# Side-chain choices for a nanobody against At4g08455

A helix-borne glutamine stood out at this site, its amide able both to donate and to accept hydrogen bonds. It belonged to the target, the BTB/POZ domain-containing protein At4g08455 of Arabidopsis thaliana. All structures here were predicted, and every binding outcome was inferred from them rather than measured.

Target sequence: MRCISCREEYLPRNAGTCKECYVEAGETEEELKREIDDLKAKVAFLRLSSSLDHGTSSTSRSFTDVVLIASEDNAGSPPIPAHKSVLVSRSPVFKAMLENEMEESLSGTIKISDVSYDALRTFVYYLYTAEACLDEQMACDLLVMSEKYQVKHLKSYCERFLVTKLSPDNSLMTYAFAHQHNAKHVLDAALSQIVENMDKLTKREEYMELVEKDPRLIVEIYEAYLSKQVNTAAGGTSTSKTS

Starting nanobody: EVQLVESGGGLVQPGGSLRLSCAASGFTFSKYAMYWVRQAPGKGLEWVSEISSSGSYTKYPDSVKGRFTISRDNAKNTLYLQMNSLRPEDTAVYYCAAGSYKPRGFPTSEYFDYRGQGTLVTVSS

Predicted structure:
Amino acid sequence: MRCISCREEYLPRNAGTCKECYVEAGETEEELKREIDDLKAKVAFLRLSSSLDHGTSSTSRSFTDVVLIASEDNAGSPPIPAHKSVLVSRSPVFKAMLENEMEESLSGTIKISDVSYDALRTFVYYLYTAEACLDEQMACDLLVMSEKYQVKHLKSYCERFLVTKLSPDNSLMTYAFAHQHNAKHVLDAALSQIVENMDKLTKREEYMELVEKDPRLIVEIYEAYLSKQVNTAAGGTSTSKTS
Amino acid sequence: EVQLVESGGGLVQPGGSLRLSCAASGFTFSKYAMYWVRQAPGKGLEWVSEISSSGSYTKYPDSVKGRFTISRDNAKNTLYLQMNSLRPEDTAVYYCAAGSYKPRGFPTSEYFDYRGQGTLVTVSS
Repeated sequence: MRCISCREEYLPRNAGTCKECYVEAGETEEELKREIDDLKAKVAFLRLSSSLDHGTSSTSRSFTDVVLIASEDNAGSPPIPAHKSVLVSRSPVFKAMLENEMEESLSGTIKISDVSYDALRTFVYYLYTAEACLDEQMACDLLVMSEKYQVKHLKSYCERFLVTKLSPDNSLMTYAFAHQHNAKHVLDAALSQIVENMDKLTKREEYMELVEKDPRLIVEIYEAYLSKQVNTAAGGTSTSKTS
Repeated sequence: EVQLVESGGGLVQPGGSLRLSCAASGFTFSKYAMYWVRQAPGKGLEWVSEISSSGSYTKYPDSVKGRFTISRDNAKNTLYLQMNSLRPEDTAVYYCAAGSYKPRGFPTSEYFDYRGQGTLVTVSS
């Protein structure tokens, strides 16, 4: 009988895992748990969230040197103070903007149009802490902002969140969103959901609307569906990509 | 850097015509549904037209249907709005905008991914 983990032969006592691999897996898990706890402590030490908290009783100067403004809301949204050094280190776009003698660098004000104050505040908070409170709408808004400002880490964070929110009900429009923004991880996950649920999805109102508005996406979905039918007939190949 | 730059606004008499243009750069124009929205003095934003990313689908509210025509040239990254039979109530700043699909639906006018500075259209005698 062969161990499913190490492929070494052993006497059949356990369900396909030899004693040495079972023990090694348990030790590896404990080592990884310790590494995770250590990394969590390091993140907590490095996190700068207190410099952005607006609800603290302390009013000390935070040495901010730039403000971001969610313009065109007409609400007179509060400016969001920030540090140029943080923006530049997280975004090549802010780096180009702020390291040159451009209007934003000289004025200390960055106006960002067509973003809500909440989305902009959450975006800035993420640049400092690598954390954000997401819902589906916020994840989409931040993914778009991550493209605009080239913040790859945030794009990945939003993608993981959107994958966790995938369901048959939202898979078609999530696919369209991911296709539009080159969100590969979300795109692949949404496409799998769509292919698994084709019969239900082709009856939905948004399917018919998307056929009219963007039929190229529908063609790509059907091509993937046909390819999966061929691969299913050929057997377990989802892990055996040649390129 | 993303830019949407509108042009073609101006003063026109009732019944006249104008053609607005919007030059886009800094994003993949052909992947976006595009919109014209307008803001009359003292009012909020009003959606006036939609065109799909390929240009095969267009939509208008009743207030402009039959008078306005949206079009796009994806090779030139340019959006257009042909406005005919203009009325005084069409006086507004007109904005070119780009929207994203969302997991729960098609693009809306609430917040766009990108919007231009606008071009003023004044319709009066």

Numbering ran sequentially along each chain, without an antibody scheme. The glutamine, target Gln180, hydrogen-bonded to the binder's backbone at Lys31 in the CDR1 loop and at Gly99 and Tyr101 in CDR3. CDR3 also covered target Cys140, Met173 and Phe177, while CDR2 met the charged stretch from target Glu212 to Arg216. A script made each candidate by mutating the incumbent, the best design so far, and the two were then compared.

## CDR2 and the tip of CDR3

With Ser54 to Asp, the binder was expected to bind far less tightly. This CDR2 serine had only grazed target Lys213 and Arg216. An acid might seem a natural partner for them, but the candidate could not be placed reliably on the target, leaving no trustworthy contacts to explain the result. The starting design remained the incumbent.

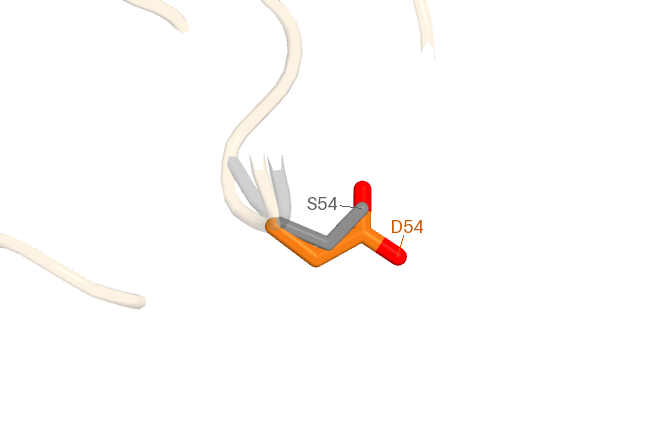
Ser54 to Asp, with the old binder laid onto the new pose, the old side chain gray and the new one orange; target residues, blue in other close-ups, were too distant to draw. These views use one predicted model apiece and draw its polar contacts as dashes; the description keeps to bonds found in a majority of the models.

Pro103 to Val: a worse binder, by prediction. The CDR3 proline had rested on target Cys140. Valine lay against target Met173, Thr174 and Phe177 instead, and binder Lys102 lost its salt bridge to target Asp141. Proline restricts the backbone, so it may have held a loop shape that valine could not. It was retained.

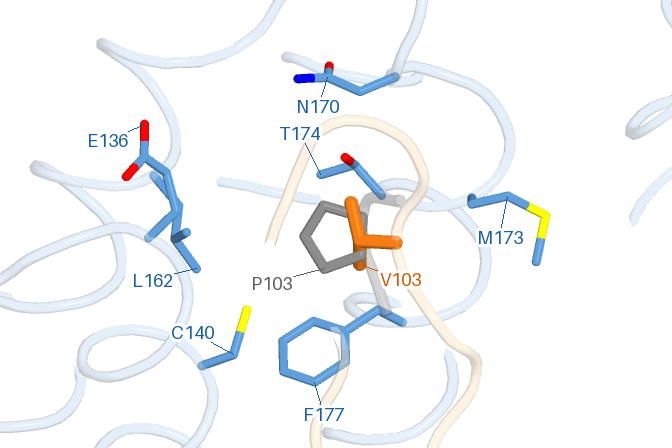
Pro103 to Val, with target Cys140, Met173, Thr174 and Phe177 among the residues shown.

Computed for Phe27 to Tyr, Ser53 to Gln and Arg104 to Phe together: tighter binding to the target. Binder Arg104 had formed a salt bridge with target Glu136, whereas phenylalanine nestled among target Glu136, Cys140, Leu162, Lys165 and Asn170. Even charged side chains offer carbon surfaces to an aromatic ring. Binder position 53 traded hydrogen bonds to target Asp214 and Arg216 for packing on Asp214, and position 27 in CDR1 made no lasting contact either way. Binder Lys102 lost its salt bridge here too. Broader packing plausibly helped, but no mutation could be credited alone. All three entered the new incumbent.

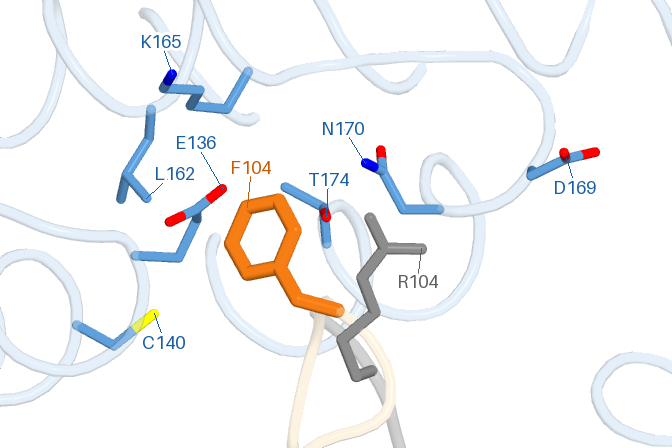
Arg104 to Phe, with target residues including Glu136, Cys140, Leu162, Lys165 and Asn170.

## CDR1 and the middle of CDR3

With Tyr27 to Phe and Ser109 to Lys, the binder was expected to hold the target less tightly. Neither position touched the target consistently, before or after. Elsewhere, binder Ser56 lost a hydrogen bond to the backbone of target Glu212, and binder Ser100 left target Phe177, while other contacts appeared. The mutated sites offered no direct explanation, and the incumbent stood.

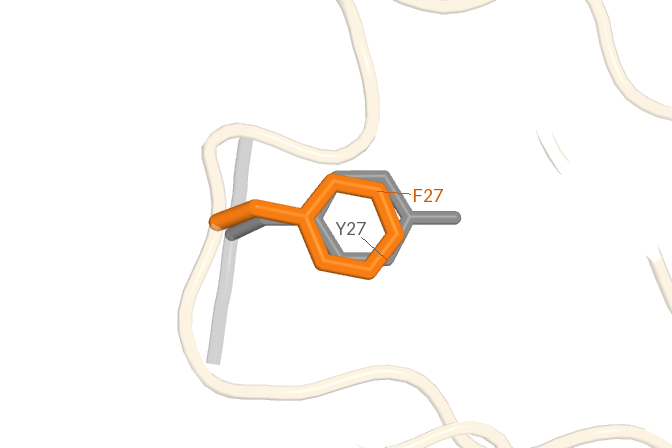
Tyr27 to Phe, with no target residue near enough to draw.

Pro107 to Gly: a predicted worse binder. This CDR3 proline had no steady partner, and glycine merely brushed target Gln137. Binder Tyr101 lost its packing on target Met173, as did binder Tyr32 on target His181. Glycine allows much more backbone freedom and may have loosened the loop. The mutation was dropped.

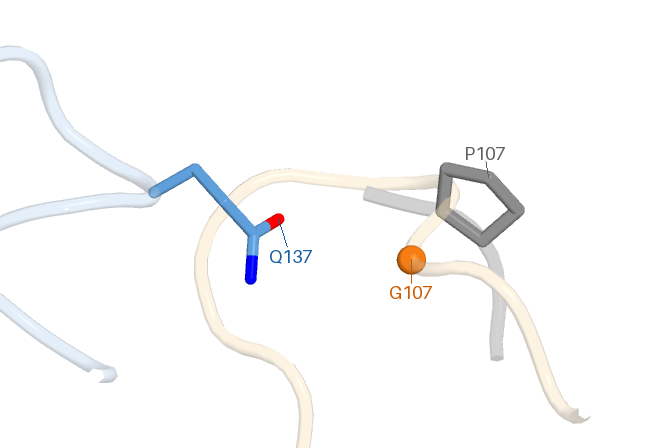
Pro107 to Gly, beside target Gln137.

Computed for Tyr27 to Phe, Phe106 to Ser and Glu110 to Gln: essentially unaltered binding. Binder Phe106 had leaned on target Glu136 and Gln137, and serine replaced that packing with a hydrogen bond to Gln137. Binder Gln110 came just within reach of target Asp114, while position 27 stayed out of contact. The polar bond might have offset the missing ring, but the three effects could not be separated. None was carried forward.

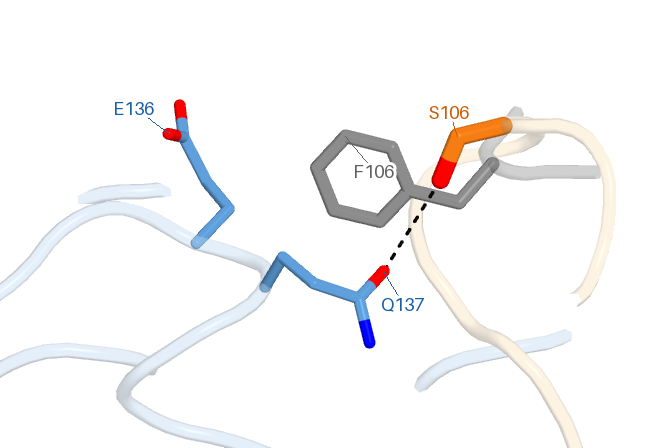
Phe106 to Ser, beside target Glu136 and Gln137.

With Lys102 to Arg, the binder was expected to bind more tightly. In the incumbent, the lysine had only skimmed target Met173. Arginine lay along target Cys140 and Phe177 and formed a salt bridge with target Asp141. Its longer reach and flat, charged end probably suited a nonpolar surface bordered by an acid. Binder Pro103 also gained packing on target Met173, and binder Asp113 on target Val144 and His181. This candidate became the incumbent.

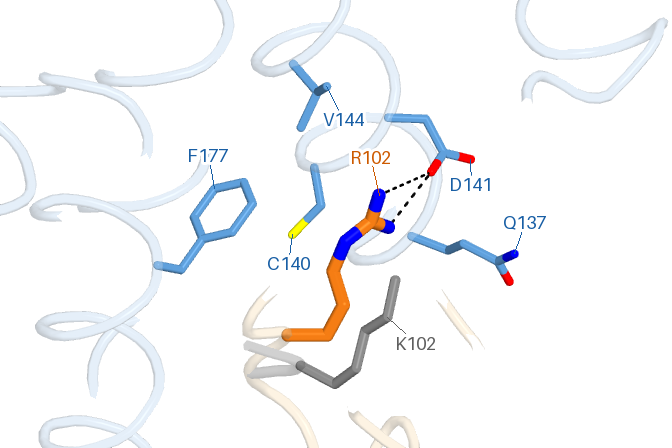
Lys102 to Arg, among target Gln137, Cys140, Asp141, Val144 and Phe177.

## The charged rim and the flank of CDR3

Ser54 to Asp, Pro107 to Gly and Ser109 to Lys: a worse binder in the model. None of the old residues had made steady contact, and neither did the glycine. New salt bridges joined binder Asp54 to target Arg216 and binder Lys109 to target Glu209, while binder Phe106 moved from target Glu136 and Gln137 to Glu206. Surface ion pairs compete with water and may have been poor compensation for a rearranged loop. The incumbent was kept.

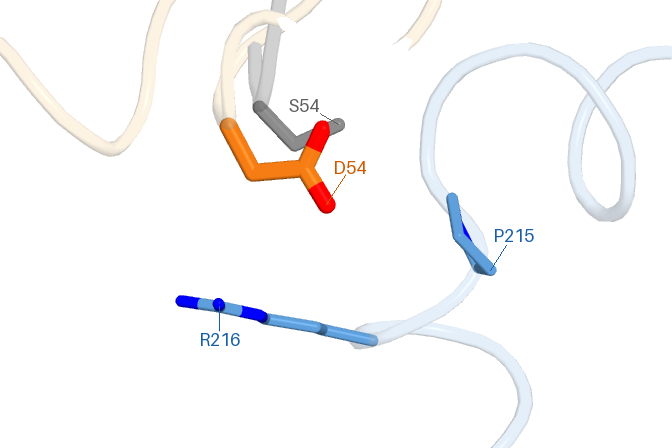
Ser54 to Asp, beside target Pro215 and Arg216.

Computed for Ser54 to Asp, Pro107 to Gly and Glu110 to Gln: weaker binding to the target. Binder Asp54 made only glancing contact with target Pro215, and the other two positions still had no regular partner. Binder Tyr32 gained hydrogen bonds, but binder Phe106 again left target Glu136 and Gln137. Two of these mutations had already fared poorly alone, so Gln110 could not be singled out. All were discarded.

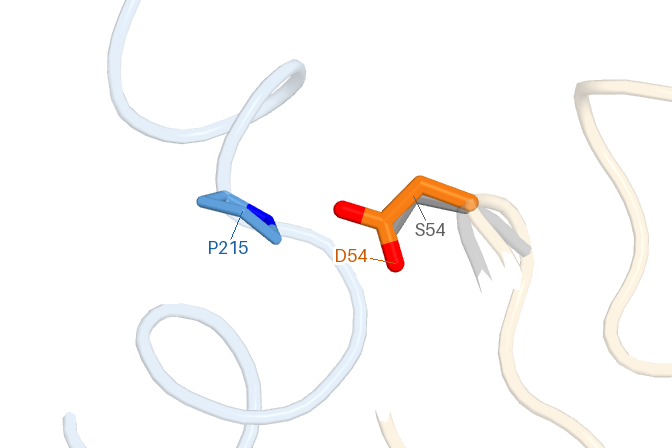
Ser54 to Asp, beside target Pro215.

With Phe106 to Ser alone, the binder was expected to bind less tightly. The ring's packing on target Glu136 and Gln137 vanished, and this time serine found no lasting hydrogen bond. Binder Asp113 also lost its packing on target Val144 and His181. The contrast with the earlier neutral candidate suggested that the cost of removing the ring depended on the surrounding sequence. Phe106 stayed.

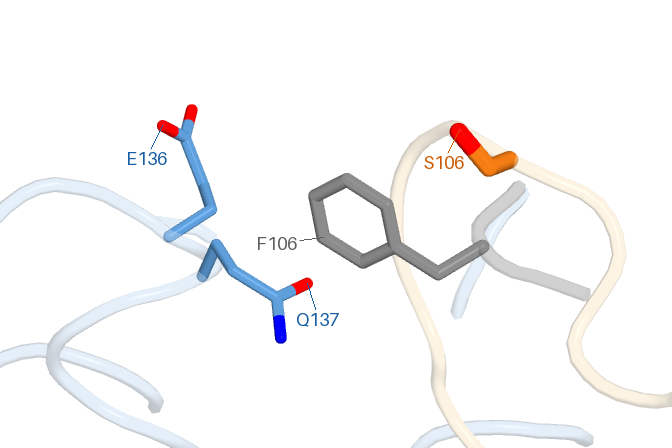
Phe106 to Ser, with target Glu136 and Gln137.

## The base of CDR3 and the start of CDR1

Asp113 to Asn: a slightly worse binder, as modelled. The binder's aspartate had sat against target Val144 and His181 and hydrogen-bonded to the histidine. Asparagine scarcely reached these residues or target Asp114. Because the two side chains are similar in size, the carboxylate was perhaps the better partner for histidine. The incumbent was unchanged.

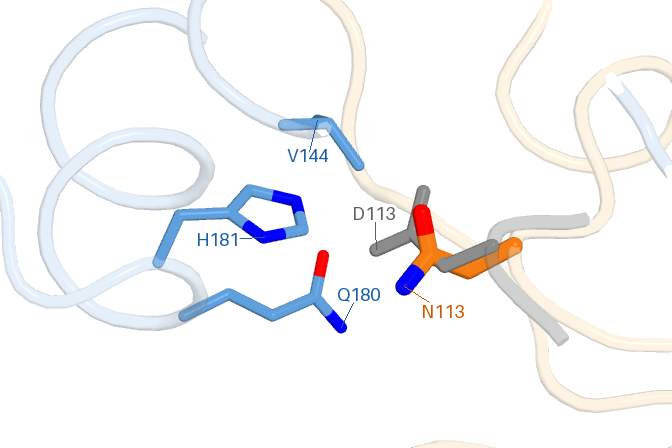
Asp113 to Asn, near target Val144, Gln180 and His181.

Computed for Gly26 to Arg: slightly tighter binding. Neither residue at this CDR1 position kept contact with the target. Elsewhere, target Lys148 gained a hydrogen bond with the backbone of binder Asp113 and packing from binder Tyr114, while binder Arg115 lost its salt bridge to target Asp114. Any benefit therefore seemed indirect. Arg26 joined the incumbent.

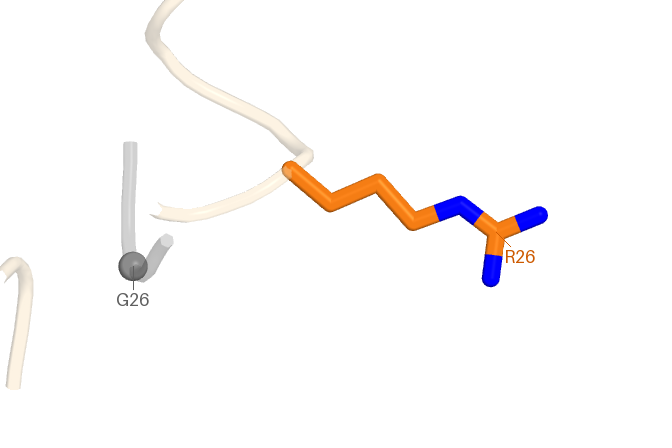
Gly26 to Arg, with the old binder laid onto the new pose and no target residue close enough to draw.

With Tyr114 to Lys, the binder was expected to bind less tightly. The binder's tyrosine had rested against target Lys148, but the new lysine only grazed target Asp114. The backbone hydrogen bond from binder Asp113 to target Lys148 also disappeared. An aromatic face probably suited that lysine better than another positive charge did. Tyr114 was retained.

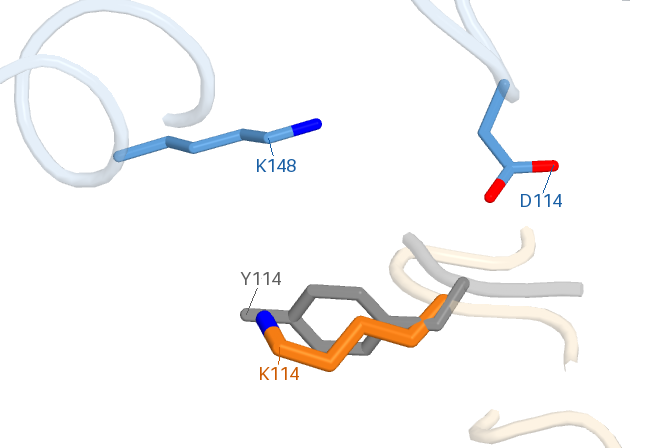
Binder Tyr114 to Lys, near target Asp114 and Lys148.

## CDR2 and the nonpolar patch

Ser52 to Val with Pro103 to Ile: a far worse binder, by prediction. Binder position 52 packed against target Lys213 either way. Isoleucine kept the proline's contacts with target Cys140, Thr174 and Phe177, lost Met173, and reached Leu162 and Asn170. However, binder Tyr57 lost packing on target Lys213, binder Tyr101 on target Asp214, and binder Arg102 on target Cys140. The branched side chains may have displaced their neighbours, though their separate shares were unknown. Neither was kept.

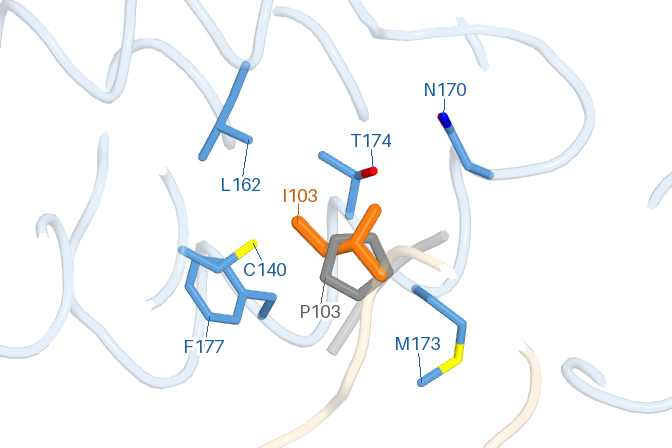
Pro103 to Ile, among target Cys140, Leu162, Asn170, Met173, Thr174 and Phe177.

## The whole interface

The best design carried Gly26 to Arg, Phe27 to Tyr, Ser53 to Gln, Lys102 to Arg and Arg104 to Phe. It was predicted to bind far better than the starting nanobody, with a confidently modelled interface.

Final nanobody: EVQLVESGGGLVQPGGSLRLSCAASRYTFSKYAMYWVRQAPGKGLEWVSEISQSGSYTKYPDSVKGRFTISRDNAKNTLYLQMNSLRPEDTAVYYCAAGSYRPFGFPTSEYFDYRGQGTLVTVSS

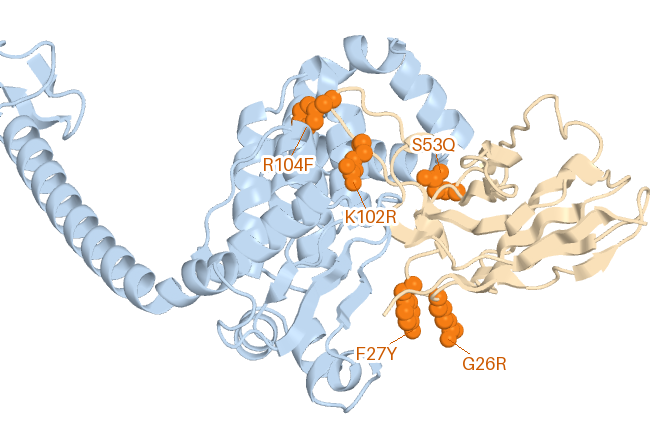
The final complex, with the target pale blue, the binder pale orange and the side chains that differed from the start as orange spheres.

The predictions favored a CDR3 that fitted the nonpolar patch around target Cys140, Met173 and Phe177 while pairing with its polar border. Binder Tyr101, never varied, supplied broad aromatic packing and hydrogen bonds to target Gln180 and Asp214. Single mutations supported arginine at binder position 102 to reach target Asp141, prolines at 103 and 107, aromatic rings at 106 and 114 and, more weakly, aspartate at 113 and arginine at 26. Binder Phe104 packed widely but was favored only as part of a group with Tyr27 and Gln53. Around this core, binder Lys31 and Gly99 held target Gln180 through their backbones, and binder Glu50 and Tyr57 engaged target Lys213.

The predictions disfavored aspartate at binder position 54, glycine at 107, lysine at 114 and the branched side chains tried at 103. Lysine at 109 and valine at 52 appeared only in losing combinations. Added salt bridges alone did not ensure tighter predicted binding, and the charge substitution with the clearest support also packed against the target.